Substitutions in a minibinder against bacterial DinB

The surface this binder covers on the bacterial damage-inducible protein DinB is made of helices and the strands beside them. It presents aromatic and aliphatic side chains mixed with histidines, arginines and a few other polar groups. The binder is a helical miniprotein of 68 residues. All structures and binding effects here are computed predictions, not laboratory measurements.

Target sequence: MAIKEALLAEYDHEMGTTRKLLERIPEDKLAWKPHDRSMSLGDLSTHLSHLPNWAGPILNDSSYDLSDTPPNPATGTSRAAILDRFDAAVKQARGWMDKGDAEYAARWSLLRGGQEMFSMPRVAAFRSFILNHMIHHRGQLSVYLRLTNVPVPAIYGPSADEG

Starting binder: GEFPEFENNQEFVDFVDEFLAEYGDEYDDEQEFIIFAFLYLKSEGYLSDEQVAKNPELQEVLDKVYAR

Co-folded model of the target and the binder:
């Protein structure tokens, strides 16, 4: 199986799962935070909508320098706006995933101030910076939904709950 | 110790969440983002001990993992 086929199957599953949670965010609580030092619900949801954009530097460049990172995107003002950003980012990233095994095996470097922090195959960068970060922040969103009294659908099947 | 092994992605995420809850006040948002990616890459065997040792900041993170 080509690397892109396995990666696309995982990508589609994880982005679909994340979308199910974003569809449930309570618009009247976007400014709400569980703690003064926590992201607001709106900021967390906006962050999730932006994560697929990492596919640009990962899939199209050989490196990314953290010193070039722009300010966080403005907080989405509605559920619909956040979903529109997410859907657009997911679609754009998916369009870049049609790469050969050699491109996915090629080294990609994370830099800070021109100095390499570490390097890895592109497929590993995609998995770590996009997929696993999505799962992490999606877990945070599920807790936020429960704390704001929004029913959360089962994300894991009965076998995952049995473990 | 040893670097932990995870049966599934949720166990990995839970491990990192516990690590960042314990040490997260020492790290800003960018560092936490990088630590998450770093720990995943290490757990999957993508980063050698030699690569980690070149970056003292990352080696410090790894040392904290081993001390747990």
């Amino acid at each position: 199986m080509a690397i892109k086929e396995a990666l696309l199957a995982e990508y589609d599953h994880e982005m679909g799962t994340t979308r199910k949670l974003l569809e449930r965010i309570p618009e009247d609580k976007l400014a709400w935070k569980p703690h003064d030092r926590s992201m607001s619900l709106g900021d967390l949801s906006t962050h999730l909508s932006h994560l697929p954009n990492w596919a640009g530097p990962i899939l199209n460049d050989s490196s990314y320098d953290l010193s070039d990172t722009p300010p966080n995107p403005a907080t989405g003002t509605s559920r619909a706006a956040i979903l529109d950003r997410f859907d657009a980012a997911v679609k754009q990233a998916r369009g870049w995933m049609d790469k050969g095994d050699a491109e996915y095996a090629a080294r990609w470097s994370l830099l800070r101030g021109g100095q390499e922090m570490f390097s890895m195959p592109r497929v590993a960068a995609f998995r770590s910076f996009i997929l696993n970060h999505m799962i992490h922040h999606r877990g945070q969103l599920s807790v936020y939904l429960r704390l704001t009294n929004v029913p959360v659908p089962a994300i894991y099947g009965p076998s995952a709950d049995e473990g | 110790g040893e670097f932990p092994e995870f049966e599934n992605n949720q166990e990995f995420v839970d491990f990192v969440d516990e690590f960042l809850a314990e040490y997260g006040d020492e790290y800003d948002d960018e560092q936490e983002f990088i630590i998450f990616a770093f720990l995943y890459l290490k757990s999957e065997g993508y980063l050698s001990d030699e690569q980690v040792a070149k970056n003292p900041e990352l080696q410090e993170v790894l040392d904290k993992v081993y001390a747990r």

The binder's second helix lies across the site, with further contacts from its first helix, a loop and its fourth helix. Each step modifies the best design so far, the incumbent, and is compared with it. Residue numbers above 68 always belong to the target, and lower ones belong to the binder unless stated otherwise.

The first step changes asparagine 9 to aspartate in the first helix, where the asparagine hydrogen bonds to target Asn132. Carrying this substitution, the binder is predicted to bind about like the starting design, which stays the incumbent. Asp9 forms a salt bridge with Arg127 instead, while Phe33 loses a backbone hydrogen bond with His133 and Leu41 loses contact with Ala124. The gain and losses may roughly cancel.

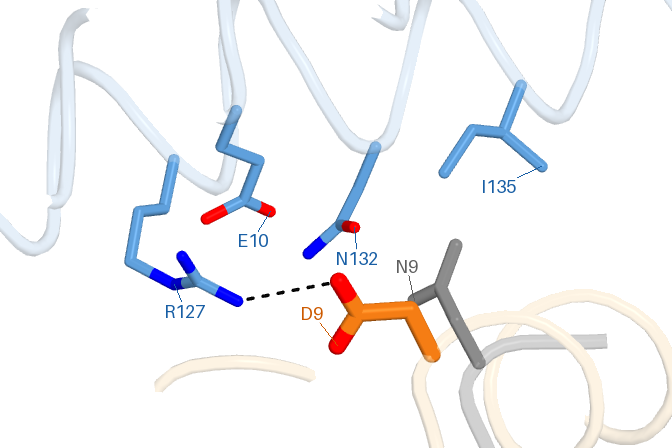
Asparagine 9 to aspartate, with the old side chain gray, the new one orange, and target Glu10, Arg127, Asn132 and Ile135 blue. The close-ups each come from a single predicted structure, whose polar contacts are dashed; the discussion ignores those that don't recur across predictions.

A turn along the helix, the next step changes valine 13 to isoleucine. The valine rests against target Ile135 and His136. Placed in the incumbent, this substitution shifts predicted binding favorably, and it is kept. Ile13 touches His136, and Phe33 gains contact with target Leu51, although Asp17 loses its hydrogen bond to His136. The extra carbon may adjust how the helices sit, but the contacts give no clear explanation.

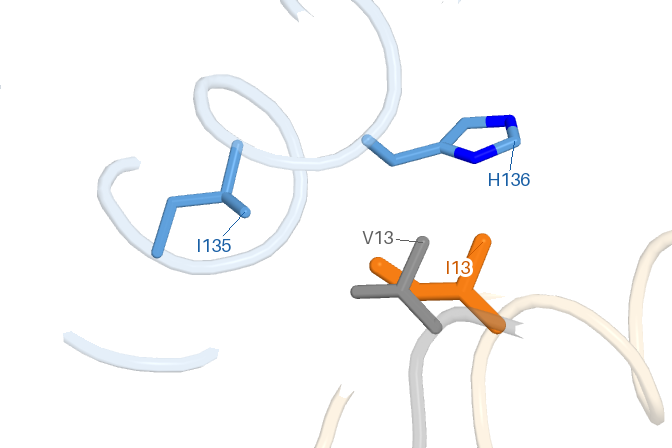
Valine 13 to isoleucine, beside target Ile135 and His136.

In the second helix comes alanine 37 to proline, at a position touching target Phe129. With this change, the binder is expected to bind about as strongly, so the incumbent stands. Pro37 adds contact with Ser128, Ile34 reaches Met117, and Asp17 recovers its hydrogen bond. Possibly offsetting this, Ile13 leaves His136, and Phe33 loses both target Leu51 and the backbone hydrogen bond with His133.

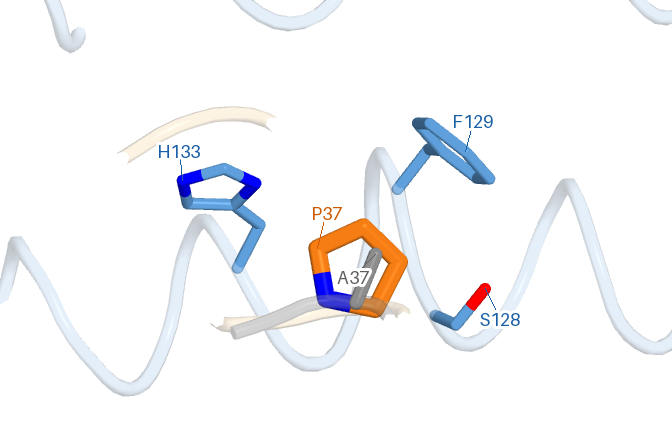
Alanine 37 to proline, with target Ser128, Phe129 and His133.

Back in the first helix, the substitution is aspartate 17 to glutamate. In the incumbent, the aspartate only grazes target His136. Carrying glutamate, the binder is predicted to bind better, and it becomes the incumbent. Glu17 both hydrogen bonds to His136 and lies against it, probably because an extra methylene lets the same acidic group reach the ring comfortably. Elsewhere, Ile34 trades Leu110 for Met117, Ile13 loses His136, and Phe33 loses target Leu51.

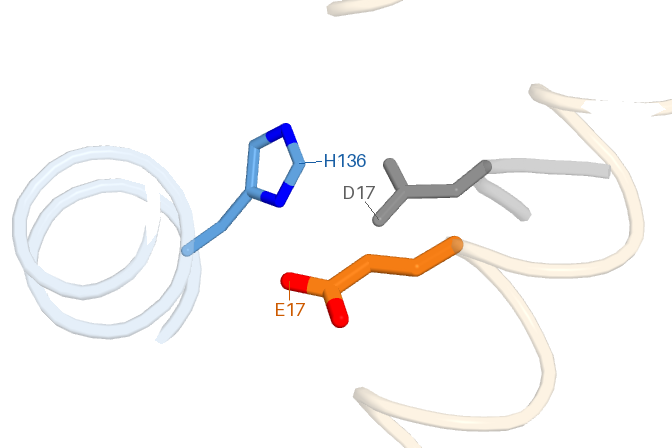
Aspartate 17 to glutamate, next to target His136.

Next is lysine 42 to tyrosine, at a second-helix position with no lasting target contact. This substitution leaves modelled binding about where it was and is not kept. The tyrosine finds no steady partner either, though Ile13 regains His136. An aromatic ring presumably adds little where there is no target surface to cover.

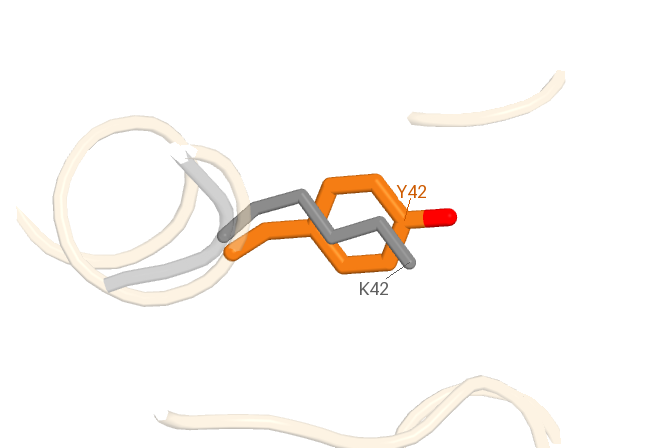
Lysine 42 to tyrosine, with no target residue near enough to show.

The following step pairs alanine 37 to proline with leucine 41 to alanine, a turn apart in the second helix. Ala37 touches target Phe129, and Leu41 touches Phe118 and Met120. With both changes, the binder is predicted to bind far more strongly, and the pair joins Ile13 and Glu17 in the incumbent.

Pro37 now nestles among Phe118, Ser128, Phe129 and His133, while Ala41 keeps Met120. In the loop, Tyr46 gains Met120 and a backbone hydrogen bond with Arg107. Ile34 regains Leu110, although it and Leu58 lose Phe118 and Tyr40 loses Arg127. Since proline made little difference earlier, a plausible reading is that trimming residue 41 lets its compact ring settle into the surface. Alanine 41 has not been tried alone, however, so the credit goes to the pair.

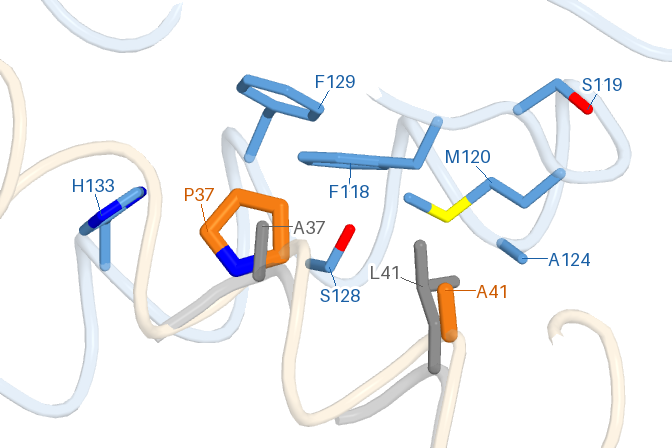
Alanine 37 to proline and leucine 41 to alanine, with target Phe118, Met120, Ser128, Phe129 and His133.

Then comes proline 37 to methionine, replacing the ring that sits among target Phe118, Ser128, Phe129 and His133. Carrying methionine, the binder is predicted to bind worse, so proline stays. Met37 keeps the phenylalanines and reaches Met120 and Ala125, but gives up Ser128 and His133, and Ile34 loses Leu110. A long, flexible side chain seems to fit here less well than a compact one.

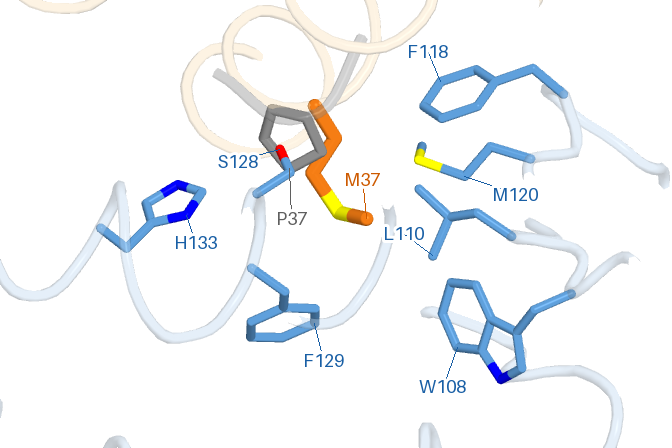
Proline 37 to methionine, among target Trp108, Leu110, Phe118, Met120, Ser128, Phe129 and His133.

Another step combines phenylalanine 12 to valine with phenylalanine 33 to leucine. Phe12, in the first helix, only brushes target Asn132. Phe33, in the second, lies against the target's His47, Trp54, Phe129 and His133. Together the substitutions shift computed binding very unfavorably and are dropped. Val12 remains marginal, and Leu33 packs only against target Trp54, though the backbone hydrogen bond survives. New contacts elsewhere with Arg127 and Phe118 evidently do not compensate. Lost aromatic packing is a likely cause, but the change at position 12 could also contribute.

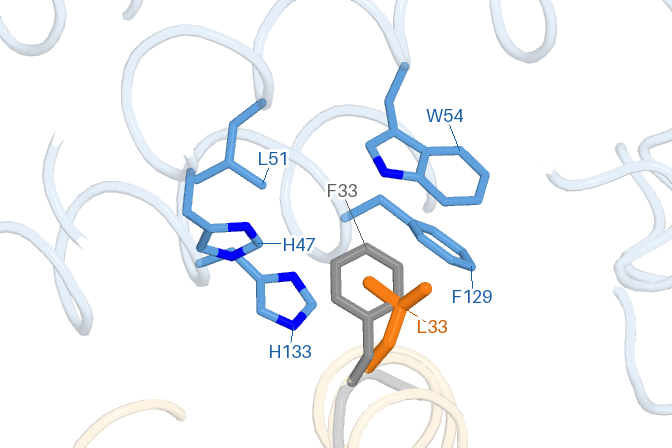
Phenylalanine 33 to leucine, with target His47, Leu51, Trp54, Phe129 and His133.

Within the second helix, glutamate 30 to aspartate comes with phenylalanine 36 to alanine. Glu30 touches target Leu66 and forms a salt bridge with Arg112, while Phe36 covers Asn132, His133 and His136. Edited this way, the binder is expected to bind far less strongly, and the incumbent holds. Asp30 hardly reaches Arg112, and Ala36 has no stable contact. Tyr40 gains a hydrogen bond to Arg127, but those of Glu17 and Phe33 disappear. Both replacements look too short, though their effects cannot be separated.

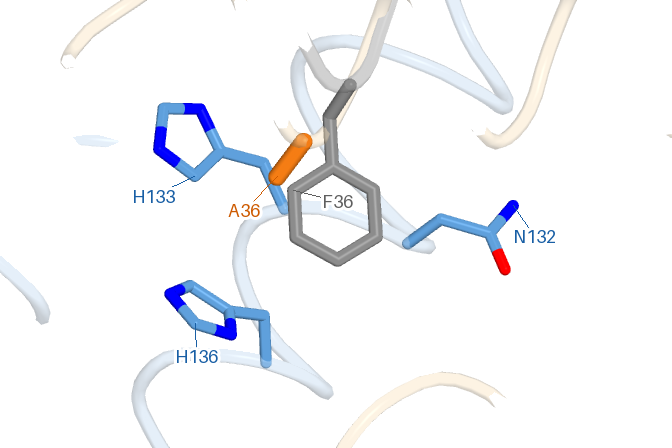
Phenylalanine 36 to alanine, beside target Asn132, His133 and His136.

Over in the fourth helix, the step is leucine 58 to proline, where the leucine leans on target Met117. Carrying this proline, the binder is predicted to bind far worse, so leucine stays. Pro58 scarcely meets Met117, even as Asn55 gains contact with that residue and hydrogen bonds to the backbone of Glu116 and Met117. Lost hydrophobic packing may be responsible, as may distortion of the helix, since proline has no backbone amide hydrogen.

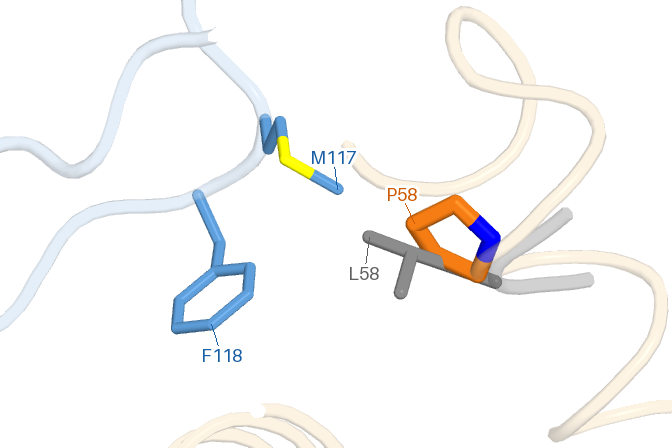
Leucine 58 to proline, near target Met117 and Phe118.

The loop substitution tyrosine 46 to lysine replaces a residue that lies on target Met120, Pro121 and Ala124 and makes a backbone hydrogen bond with Arg107. Placed in the incumbent, it shifts predicted binding sharply for the worse and is discarded. The variant cannot be reliably positioned on the target, so its contacts are unknown. A flexible, charged lysine is probably a poor match for this largely nonpolar patch beside an arginine.

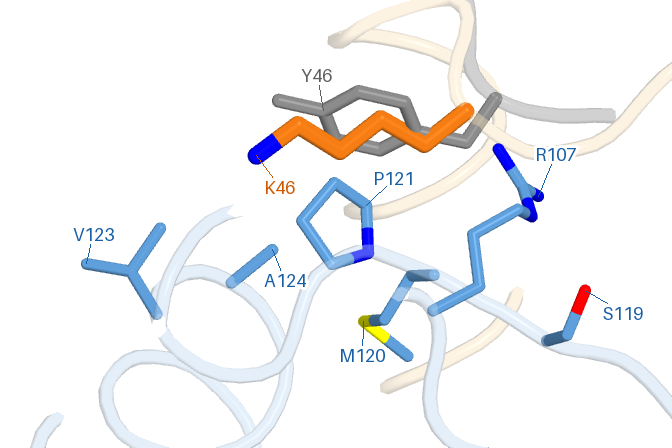
Tyrosine 46 to lysine, overlaid on the incumbent's pose, with target Arg107, Met120, Pro121 and Ala124.

Next, phenylalanine 33 to histidine changes the ring that meets the target's His47, Trp54, Phe129 and His133. With this substitution, the binder is expected to bind far less strongly, and Phe33 is retained. His33 keeps only target Trp54 and His133, and the binder shifts on the surface. Glu32 gains a hydrogen bond to His137, while Ile34 loses Leu110 and Pro37 loses His133. Aromaticity alone appears insufficient when the ring is smaller and more polar.

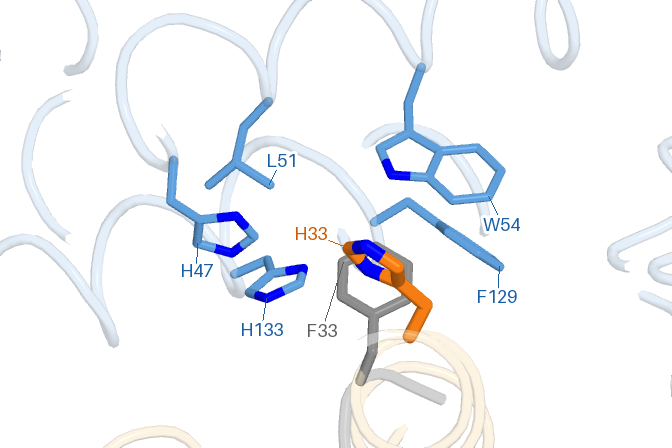
Phenylalanine 33 to histidine, among target His47, Leu51, Trp54, Phe129 and His133.

Against the same cluster of target rings comes phenylalanine 33 to proline. Carrying it, the binder is modelled as binding far worse, and the incumbent is unchanged. Pro33 merely skims target Trp54, Phe129 and His133. Glu30 loses target Leu66, while Leu58 picks up Phe118. Backbone strain is possible, but the simplest inference covering leucine, histidine and proline is that none fills this pocket as phenylalanine does.

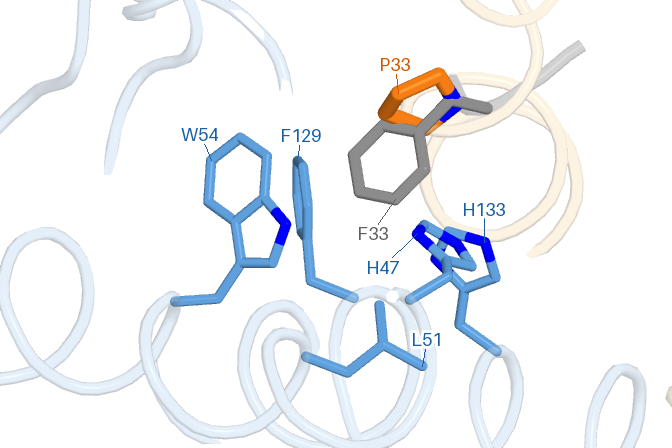
Phenylalanine 33 to proline, facing target His47, Leu51, Trp54, Phe129 and His133.

In the first helix, phenylalanine 12 to glutamate alters a residue that only glances off target Asn132. The substitution shifts computed binding very unfavorably and is not kept. No dependable bound arrangement emerges, and so slight an original contact does not explain the loss. Phe12 may support the binder's own fold, which a charged residue would do poorly. That would also be consistent with the earlier step containing valine here.

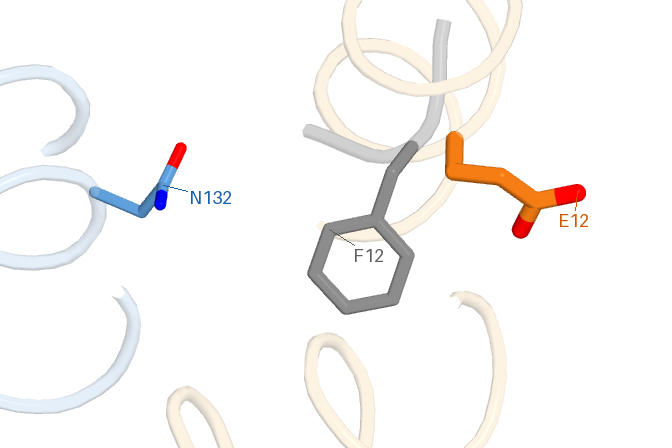
Phenylalanine 12 to glutamate, near target Asn132.

The next step is tyrosine 40 to isoleucine in the second helix, where the tyrosine covers target Ala124 and Ser128. So changed, the binder is predicted to bind far less strongly, and tyrosine stays. Ile40 reaches only Ser128, and Pro37 loses His133. The shorter, branched side chain probably cannot span the helix surface as a flat ring does.

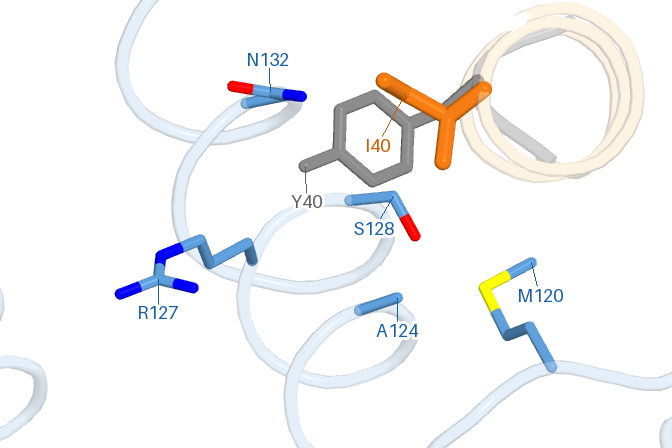
Tyrosine 40 to isoleucine, with target Met120, Ala124, Arg127, Ser128 and Asn132.

In the loop, leucine 47 to phenylalanine changes a residue resting on target Phe118. Carrying phenylalanine, the binder is expected to bind worse, so leucine is retained. Phe47 makes only glancing contact with Phe118 and Ser119. The larger, stiffer ring apparently cannot tuck in where leucine does.

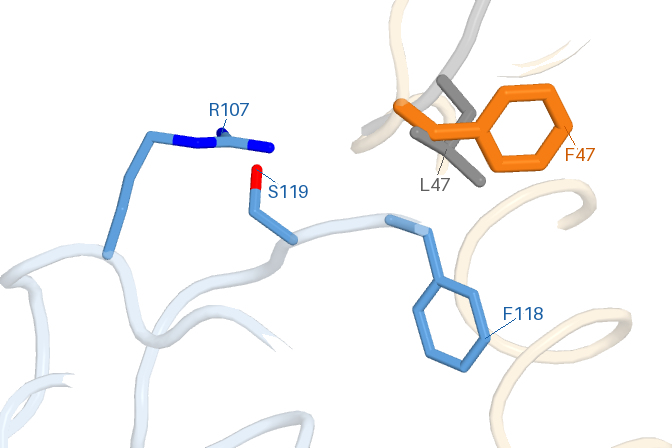
Leucine 47 to phenylalanine, beside target Arg107, Phe118 and Ser119.

Next door, tyrosine 46 to proline replaces the residue that covers target Met120, Pro121 and Ala124 and has the backbone hydrogen bond with Arg107. In the incumbent, this shifts predicted binding strongly for the worse, and it is dropped. As with lysine, the binder's placement is too uncertain to read contacts from. Losing the broad ring is the likely common cause, and proline may also reshape the loop.

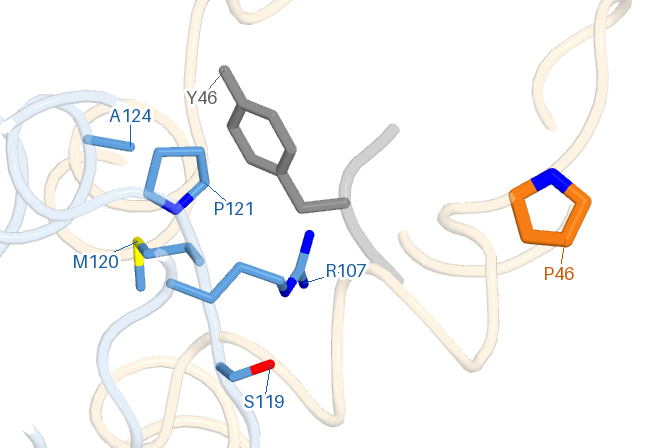
Tyrosine 46 to proline, superimposed on the incumbent's pose, with target Arg107, Met120, Pro121 and Ala124.

A step spanning the first and second helices combines glutamate 17 to leucine with alanine 41 to leucine. Glu17 hydrogen bonds to target His136, and Ala41 touches Met120. With both leucines, the binder is predicted to bind far less strongly, and neither is kept. There is no trustworthy model of this complex. Leucine cannot make glutamate's hydrogen bond, and restored bulk at 41 may unseat Pro37, so either or both could be responsible.

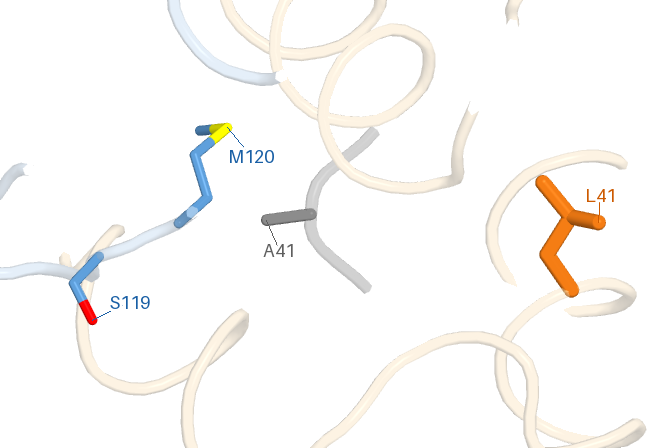
Alanine 41 to leucine, overlaid on the incumbent's pose, with target Ser119 and Met120.

In the fourth helix, glutamate 57 to serine changes a residue that forms a salt bridge with target Arg112. Carrying serine, the binder is expected to bind far worse, and glutamate stays. Ser57 has no persistent contact. Farther away, Asn9 and Phe33 lose their hydrogen bonds and Phe36 loses His133, which suggests that the charge pair helps hold the whole binder in position.

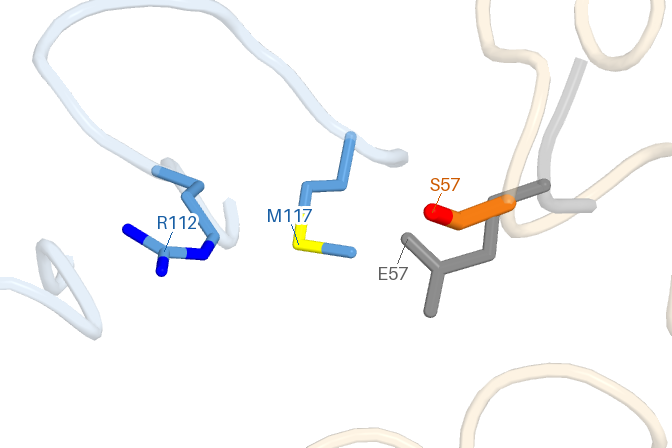
Glutamate 57 to serine, near target Arg112 and Met117.

The best design overall therefore carries valine 13 to isoleucine, aspartate 17 to glutamate, alanine 37 to proline and leucine 41 to alanine. It is predicted to bind far better than the starting design, and its interface is modelled with confidence.

Final binder: GEFPEFENNQEFIDFVEEFLAEYGDEYDDEQEFIIFPFLYAKSEGYLSDEQVAKNPELQEVLDKVYAR

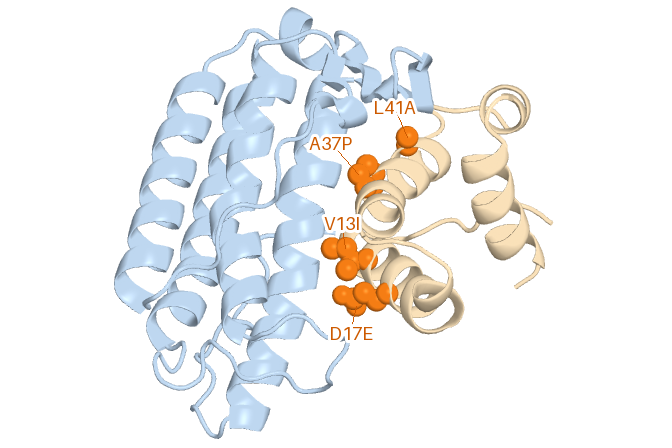
The whole final complex, with the target pale blue, the binder pale orange and the side chains that differ from the start as orange spheres.

For this face of DinB, the predictions favor a second helix with large and small side chains in particular places. They favor phenylalanine at 33 against the target's His47, Trp54, Phe129 and His133, tyrosine at 40 across Ala124 and Ser128, and compact proline at 37 together with alanine at 41. Ile34, Phe36 and Phe38 complete that face, though none is tested individually. Over the target's strands, the preferred residues are tyrosine at 46 and leucines at 47 and 58.

Around that center, the predictions favor isoleucine at 13 and acidic side chains long enough to reach their partners: Glu17 for target His136, and Glu57, possibly helped by Glu30, for Arg112. Phe12 looks worth keeping despite its slight contact. They argue against smaller or more polar residues at 33, losing the rings at 40 or 46, methionine at 37 and phenylalanine at 47. Proline has to be judged site by site, since it is favored at 37 alongside Ala41 and strongly disfavored at 33, 46 and 58.